# Substitutions in an antibody Fv modelled against a phage regulatory protein

The starting design was an antibody Fv modelled against a largely helical site on a regulatory protein from an unclassified Caudoviricetes phage. All structures and binding outcomes described here were computed, not measured.

Target sequence: MPRLAKSKEDKQRQSLVDAIDLYMIGKIRSGADSRTAARSLGIPYSTLNKRRQNPGSFTLREIQFIANVLNVSVPSLLGEKD

Starting design: VH: EVQLVESGGGLIQPGGSLRLSCVVSGFTSSIYVISWIRQAPGKGLEWVSVIFDLGDTKYADSVKGRFTISRDSSQNTLYLQMNSLRAEDTAVYYCARDVLLFDAWGQGTLVTVSS VL: DIQMTQSPSPLSASVGDRVTITCQASQDDDLSINWYQQKPGKAPKLLIHDTDSLEAGVPSRFSGSGSGTDFTFTISSLQPEDIATYYCQQNDTSPRTFGGGTKVEIK

A model of the two together, with the target as the first chain:
């Protein structure tokens, strides 16, 4: 549900979803199936879709693993400066 | 809320050309992948074409060489250029968001190819 | 391309019946199968993704299952508002292909 103004948390959540979507699109473009692409992020495909619809539900472990796969820091993944 | 609105359908003679438009709005990201999917009257759904975030495209064999999917410079509007139209291209044409799932669809626009 | 074969093609059932629709893939490729509902004159609506995961707001009478090449979609107790055509779709490899659809009608 949208709020009056985007909070810092809303921007962080959008940054996370954008990074995941770019990664997944890149994998699918190169011929990976969706389940395999999601597993490379350490998350089952159906779980990843649920998380993307509600990004506050990502666990810290999931965020840390995704950051490692994408070779970025956790702050960078959330749209912050290092 | 994501919205997709198709337009440009109509009646056209075999061998003719038509360009469909899909205007997208309400995306929270500028990164999106859009497919065209069609449905002949009384028939099932057929995927037609996709344009990916970097502008690369893929086509169903049934339309390859005749249809071209493209995106405008703002990337808020997508087009399907349909050339050398045949009677079997008669269908409602939907555009759909295709990042991971076809989770948002337009209302469709009817293309009729008939003498 | 992975071809999806649905059966039965038309299906007649009574309100309250358990309805089962099957979908068979032409090859086993660790498929993720989606199920869509389409009512006349409307765009398709995604009900189930990744074989068995219900979309938000979808009634629990809808379910999906399957593996390999054989997938099923079930309505546990058919309601009048469930009259529609249902499509399976493989959502793993390009092109993402659809089954031929199953029109569900009330007897």
């Amino acid at each position: 549900m949208p709020r009056l103004a985007k909070s810092k948390e809303d921007k962080q959540r959008q940054s996370l979803v954008d990074a995941i979507d770019l990664y997944m699109i890149g994998k699918i473009r190169s011929g990976a199936d969706s389940r395999t692409a999601a597993r490379s992020l350490g998350i089952p495909y159906s779980t990843l879709n649920k998380r993307r619809q509600n990004p506050g539900s990502f666990t810290l472990r999931e965020i840390q693993f995704i950051a490692n796969v994408l070779n970025v820091s956790v702050p960078s993944l959330l749209g912050e400066k290092d | 809320e994501v919205q997709l609105v198709e337009s440009g359908g109509g009646l056209i003679q075999p061998g003719g050309s038509l360009r469909l438009s899909c205007v997208v709005s309400g995306f929270t990201s500028s990164i999106y992948v859009i497919s065209w999917i069609r449905q002949a009257p009384g028939k099932g759904l057929e995927w037609v074409s996709v344009i990916f975030d970097l502008g690369d495209t893929k086509y169903a064999d049934s339309v390859k060489g005749r249809f071209t999917i493209s995106r405008d410079s703002s990337q808020n509007t997508l087009y399907l250029q349909m050339n050398s139209l045949r009677a079997e291209d008669t269908a409602v044409y939907y555009c759909a968001r295709d990042v991971l799932l076809f989770d948002a669809w337009g209302q469709g626009t009817l293309v009729t190819v008939s003498s | 391309d992975i071809q999806m074969t649905q059966s039965p093609s038309p299906l007649s059932a009574s309100v309250g019946d358990r309805v089962t629709i099957t979908c068979q893939a032409s090859q086993d490729d660790d498929l993720s199968i989606n199920w869509y509902q389409q009512k006349p004159g409307k765009a398709p609506k995604l009900l189930i993704h990744d074989t068995d995961s219900l979309e938000a707001g979808v009634p629990s009478r809808f379910s999906g299952s399957g593996s390999g090449t054989d997938f099923t979609f079930t309505i546990s107790s058919l309601q009048p508002e469930d009259i529609a055509t249902y499509y399976c779709q493989q959502n793993d490899t390009s092109p993402r292909t659809f089954g031929g659809g199953t029109k569900v009608e009330i007897k």

Residues are numbered sequentially along each chain, not by an antibody numbering scheme. The heavy chain lay along one target helix, with heavy I31, V33 and V99 against target D18, D21, L22 and I25, and heavy D53 and D56 paired with target R29. Heavy L100 reached target M24, Y45 and R52. Alongside, light D30 and D50 formed salt bridges with target R35, and light H49 rested on target S46 and N49.

1. The predicted effect of light S32Y on binding was strongly negative. The serine in CDR-L1 had only grazed target R35 and Y45, and with tyrosine the complex could not be modelled reliably. The ring may have been too large for the space beside these residues.

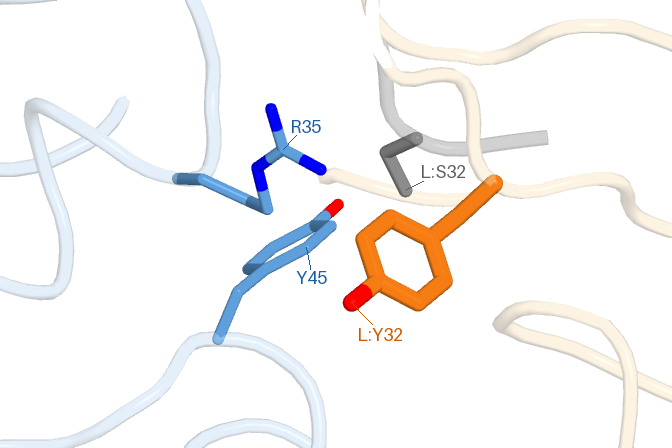
Light S32Y near target R35 and Y45, with the old side chain in gray, the new one in orange and target residues in blue. Throughout, dashed lines are the polar contacts of just the one model drawn; some don't hold up in repeat predictions, and the text doesn't count them.

2. Heavy I31Y + heavy V33L + light S32Y, when placed in the starting design, shifted predicted binding unfavorably. Heavy I31 had lain against target D18 and L22, and heavy V33 against target I25. All three side chains grew, and no dependable pose emerged. Because light S32Y was already damaging alone, this mutant said little about the heavy substitutions.

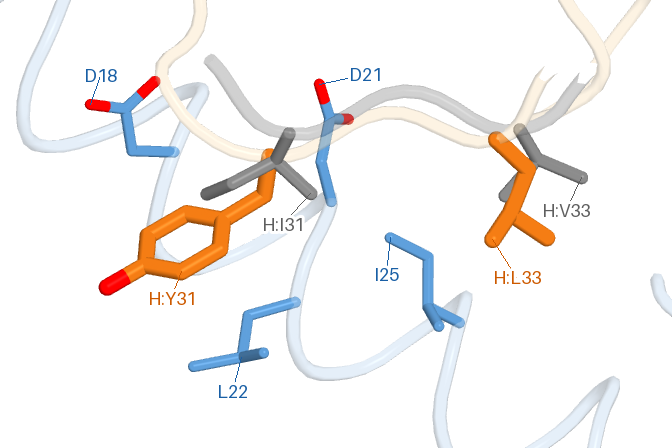
Heavy I31Y and V33L near target D18, D21, L22 and I25.

3. Of the starting design and the heavy F52D + heavy L54I + light D92E mutant, the better predicted binder was the mutant. In CDR-H2, heavy F52 had only brushed target I25 and R29, whereas the aspartate formed a salt bridge with R29. Heavy I54 kept the leucine's contact with that arginine. The longer light E92, in CDR-L3, added a hydrogen bond to the backbone of target S34 but remained near the like charge of target D33. Elsewhere, heavy S30 gained hydrogen bonds to target D18 and heavy D53 met target I25, while heavy D56 lost its salt bridge. No substitution could be credited individually, and all three were carried forward.

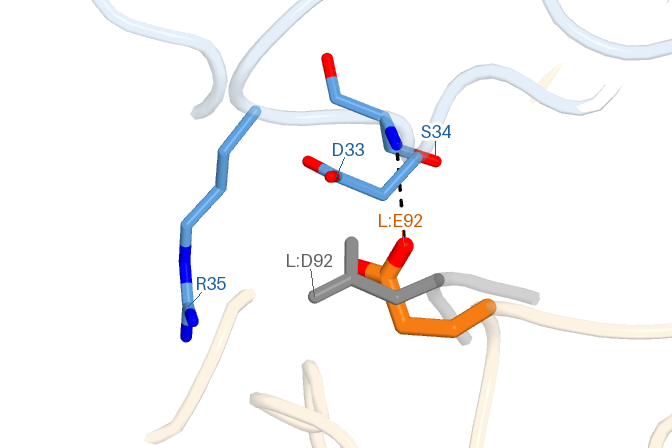
Light D92E near target D33, S34 and R35.

4. The predicted outcome of heavy F27V + light L31R + light S32N for target engagement was a loss. Heavy position 27 made no lasting contact in either form. Light N32 settled against target Y45, but the backbone hydrogen bond from light position 31 to target R35 disappeared, as did those from heavy S30 to target D18. Placing one arginine near another may have been unfavorable, although this was not tested separately.

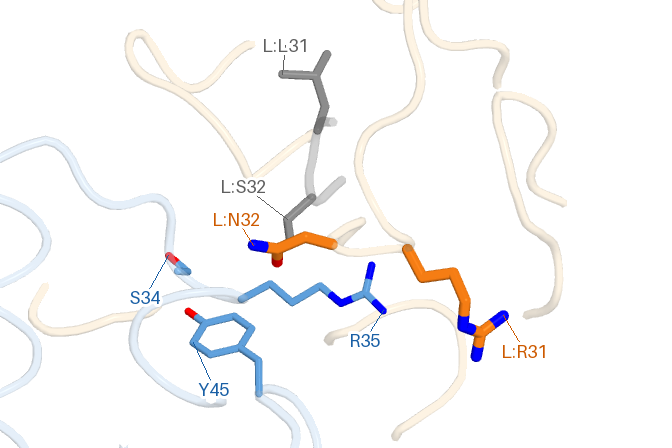
Light S32N and L31R near target S34, R35 and Y45.

5. The mutant with heavy I31L was predicted to underperform the best design so far. The isoleucine in CDR-H1 had touched target D18, D21 and L22, while leucine touched only L22. The two are equally large but branch at different carbons, so leucine may have fitted the helix less closely in this background.

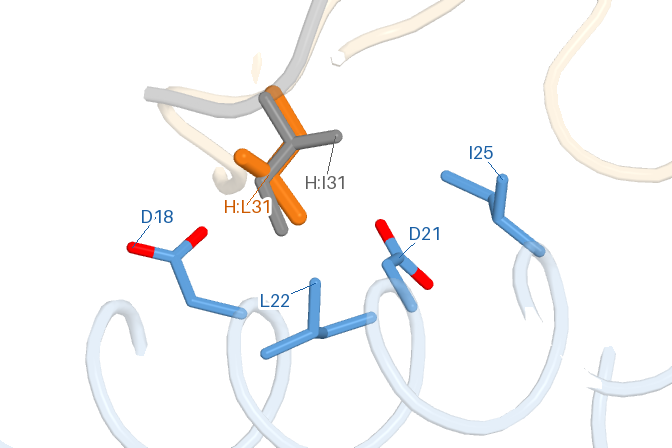
Heavy I31L near target D18, D21, L22 and I25.

6. For the light S53Y mutant, predicted binding deteriorated. The serine in CDR-L2 had hydrogen-bonded to target S46, and tyrosine instead lay against target S46 and K50. Heavy S30 also lost its hydrogen bonds to target D18. In this pose, the added ring contact apparently did not make up for the lost polar interactions.

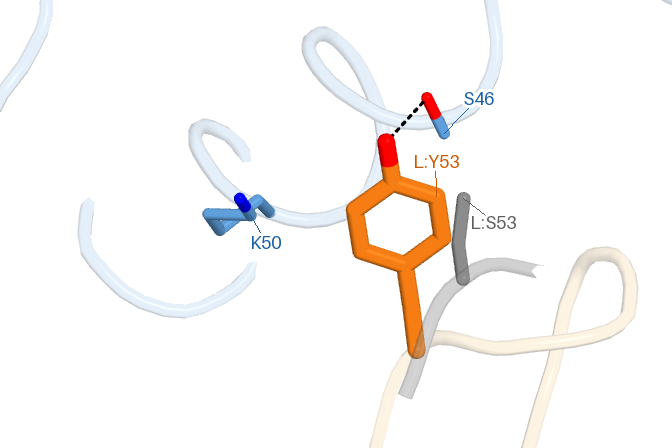
Light S53Y near target S46 and K50.

7. The modelled effect of heavy I31L + heavy D52F on binding was negative. Leucine kept contact with target D21 and L22 but not D18, and phenylalanine replaced the salt bridge to target R29 with simple packing. Heavy D56 came against R29, while heavy S30 lost its bonds to D18 and heavy D53 left target I25. Since heavy I31L had been unfavorable alone, the phenylalanine's share was unclear.

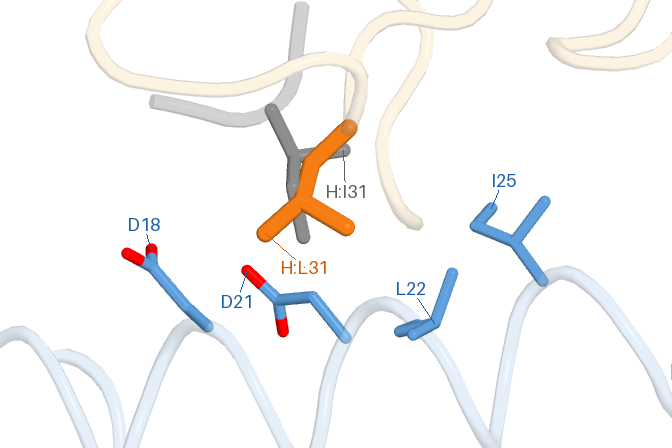
Heavy I31L near target D18, D21, L22 and I25.

8. Heavy L100P + light D50L, when introduced into the best design so far, shifted predicted binding sharply for the worse. Heavy L100, in CDR-H3, had nestled among target M24, Y45 and R52, with a backbone hydrogen bond to Y45. Light D50 had paired with target R35 and touched target Y45 and S46. The mutant had no reliable placement. Proline constrains a loop and lacks a backbone NH, and leucine cannot form a salt bridge, so either could have been responsible.

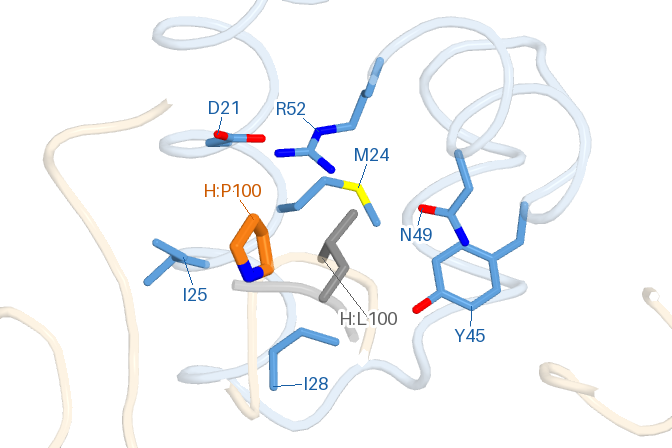
Heavy L100P near target M24, Y45, R52 and their neighbors.

9. Between the best design so far and the heavy S30T + heavy L100S + light S53N mutant, the prediction favored the former by a wide margin. Heavy S30 had hydrogen-bonded to target D18 and light S53 to target S46, and the mutant's position on the target was uncertain. Threonine and asparagine can still form such bonds, but serine cannot replace a leucine's nonpolar bulk against target M24. Heavy L100S was thus the likeliest cause, though it was not isolated.

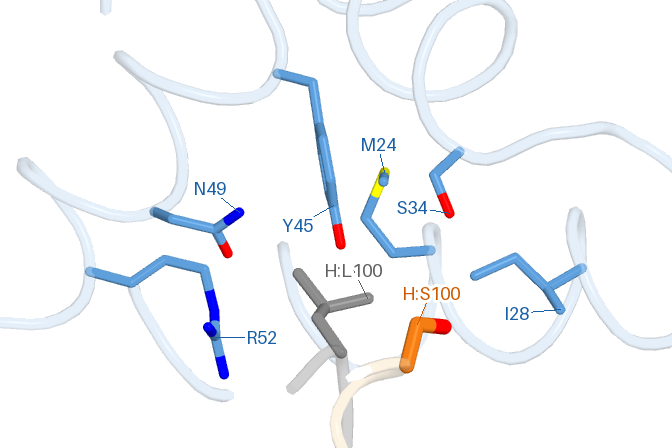
Heavy L100S near target M24, Y45 and R52, with the mutant laid onto the earlier design's pose.

10. The computed outcome of heavy I31L + light D29L was an improvement in target engagement. Heavy L31 touched target D21 and L22 but not D18. Light D29, in CDR-L1, had made no stable contact, and its replacement only skimmed target R35. However, light D28 gained a backbone hydrogen bond to R35 and heavy V99 gained one to target R52, while heavy S30 lost its bonds to D18. This mutant differed from mutant 5 only by light D29L, which therefore accounted for the reversal, perhaps by letting an acid-rich loop settle differently. Both substitutions were kept.

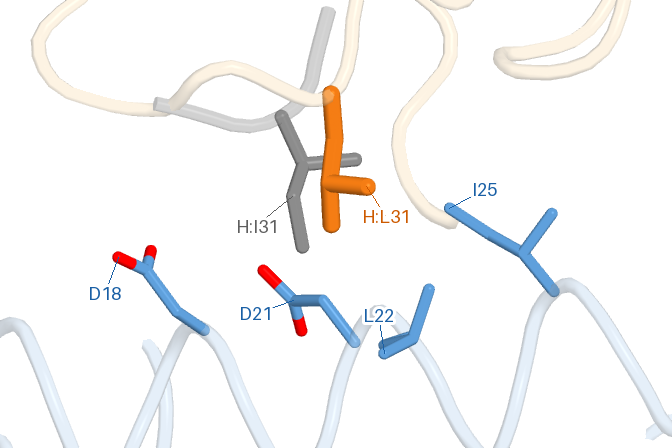
Heavy I31L near target D18, D21, L22 and I25.

11. The mutant with heavy L31A + light L29E was predicted to fall far short of the best design so far, and it could not be positioned with confidence. Alanine removed most of the side chain that had met target D21 and L22, and glutamate returned a negative charge to the loop near target R35. Either change might have caused the loss.

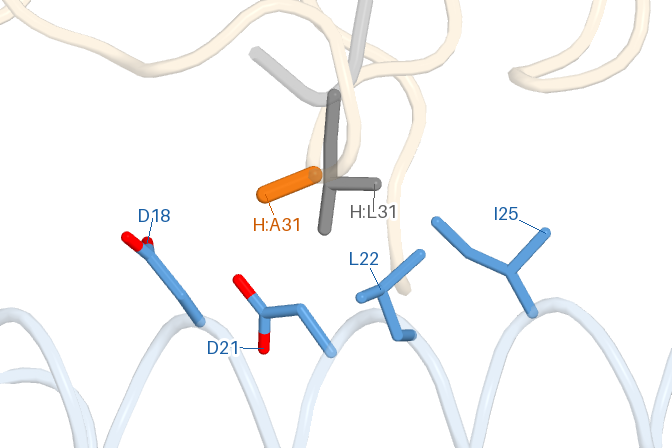
Heavy L31A near target D18, D21, L22 and I25.

12. For the heavy D52F mutant, predicted binding improved. The salt bridge to target R29 gave way to a ring lying against both target I25 and R29, and heavy K58 gained a hydrogen bond to the backbone of target I28. In mutant 7, which differed only in lacking light D29L, the ring had reached R29 alone. Phenylalanine therefore seemed to pay off when the pose let it also cover the nonpolar I25. It was retained, restoring the starting residue.

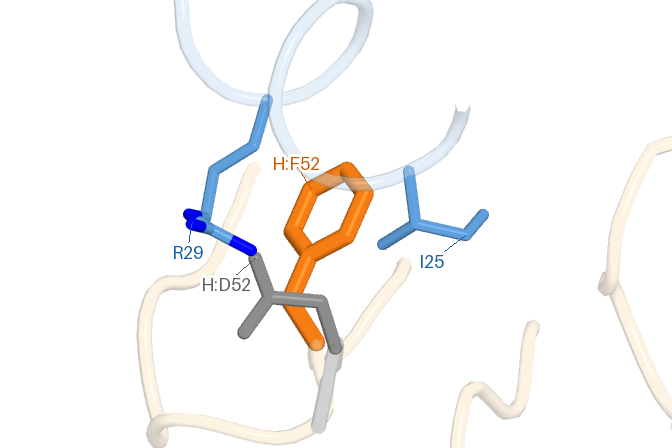
Heavy D52F near target I25 and R29.

13. The expected effect of light S53Y + light E92D on binding was positive. Light S53 by now touched target K50, and tyrosine extended that contact to target Q53. The shorter light D92 kept the glutamate's salt bridge to target R35 without sitting close to target D33. Heavy L31 also reached target I25, and light D50 gained a backbone hydrogen bond to K50. Unlike in mutant 6, the tyrosine displaced no hydrogen bond to target S46, though relief of charge repulsion could equally explain the gain. Both substitutions were carried forward.

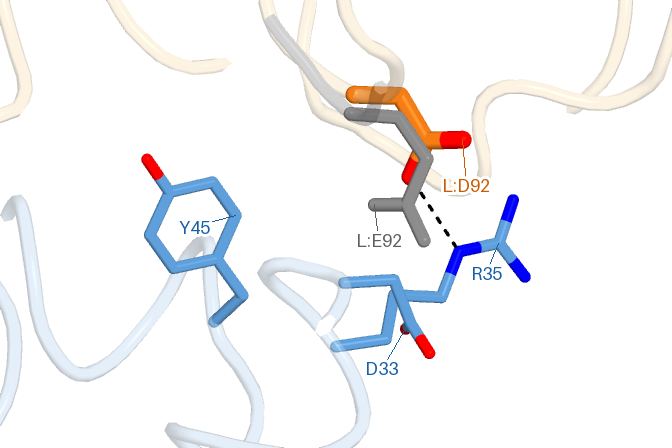
Light E92D near target D33, R35 and Y45.

14. Heavy D53M, when placed in the best design so far, moved predicted binding in an unfavorable direction. Methionine touched target I25 but gave up the aspartate's salt bridge to target R29. Heavy F52 also lost contact with target I28, and heavy D56 with R29. With heavy position 52 now uncharged, the arginine probably depended on this acidic partner.

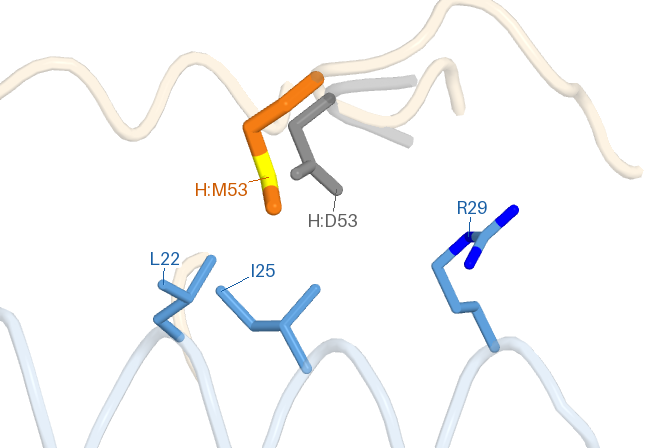
Heavy D53M near target L22, I25 and R29.

15. Of the best design so far and the heavy D103S mutant, neither was clearly the better predicted binder. The aspartate in CDR-H3 had made only glancing contact with target Q53, and serine made none that persisted, consistent with a peripheral position. The substitution was not kept.

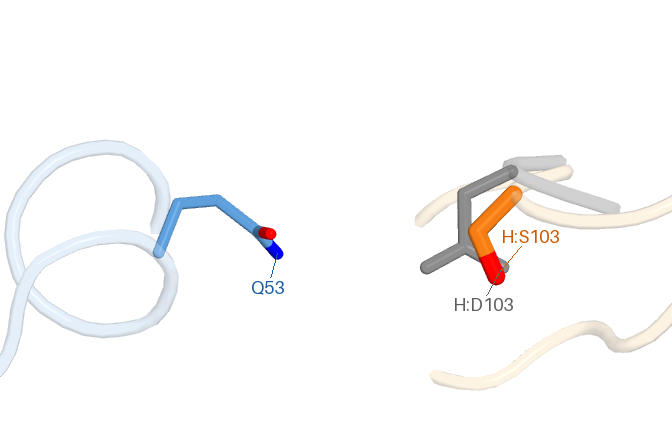
Heavy D103S near target Q53.

16. The predicted outcome of heavy S29Y + light D50H + light D52Y for target engagement was a large loss. Heavy S29 had been marginal, just reaching target D18. Light D50, however, had lain against target S46, N49 and K50, and light D52 had formed a salt bridge with K50. No trustworthy pose was obtained. Replacing two acids near a lysine with bulky rings was a plausible cause, although the three effects could not be separated.

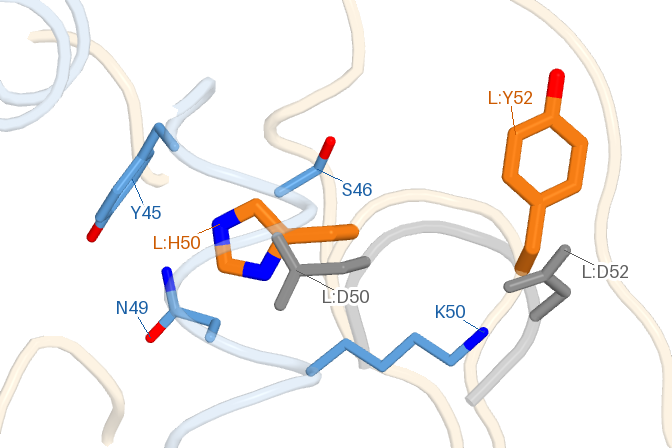
Light D50H and D52Y near target Y45, S46, N49 and K50.

Mutant 13 was the best design overall. It had a confidently modelled interface and was predicted to bind far better than the starting design, from which it differed by heavy I31L + heavy L54I + light D29L + light S53Y.

Final design: VH: EVQLVESGGGLIQPGGSLRLSCVVSGFTSSLYVISWIRQAPGKGLEWVSVIFDIGDTKYADSVKGRFTISRDSSQNTLYLQMNSLRAEDTAVYYCARDVLLFDAWGQGTLVTVSS VL: DIQMTQSPSPLSASVGDRVTITCQASQDLDLSINWYQQKPGKAPKLLIHDTDYLEAGVPSRFSGSGSGTDFTFTISSLQPEDIATYYCQQNDTSPRTFGGGTKVEIK

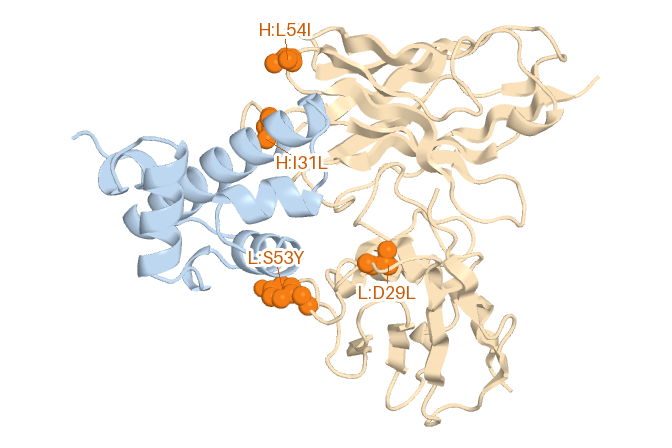
The final complex, with the target in pale blue, the binder in pale orange and side chains that differ from the start as orange spheres.

Overall, the predictions favored nonpolar side chains over the target helix bearing L22, M24, I25 and I28. Heavy L31, V33, F52, V99 and L100 provided these, with heavy I54 against target R29. They also favored acidic partners for the surrounding basic residues: heavy D53 for target R29, light D28 and D92 for target R35, and light D52 for target K50. Light H49, D50 and Y53 covered the stretch from target S46 to Q53. Light position 29 did better as leucine than as an acid, while heavy L31, heavy F52 and light Y53 appeared in both gains and losses, depending on the accompanying residues.

The predictions argued against tyrosine at light position 32 and methionine in place of heavy D53. On the weaker evidence of combined substitutions, they also disfavored small side chains at heavy position 31, serine or proline at heavy position 100, and bulky replacements for light D50 and D52.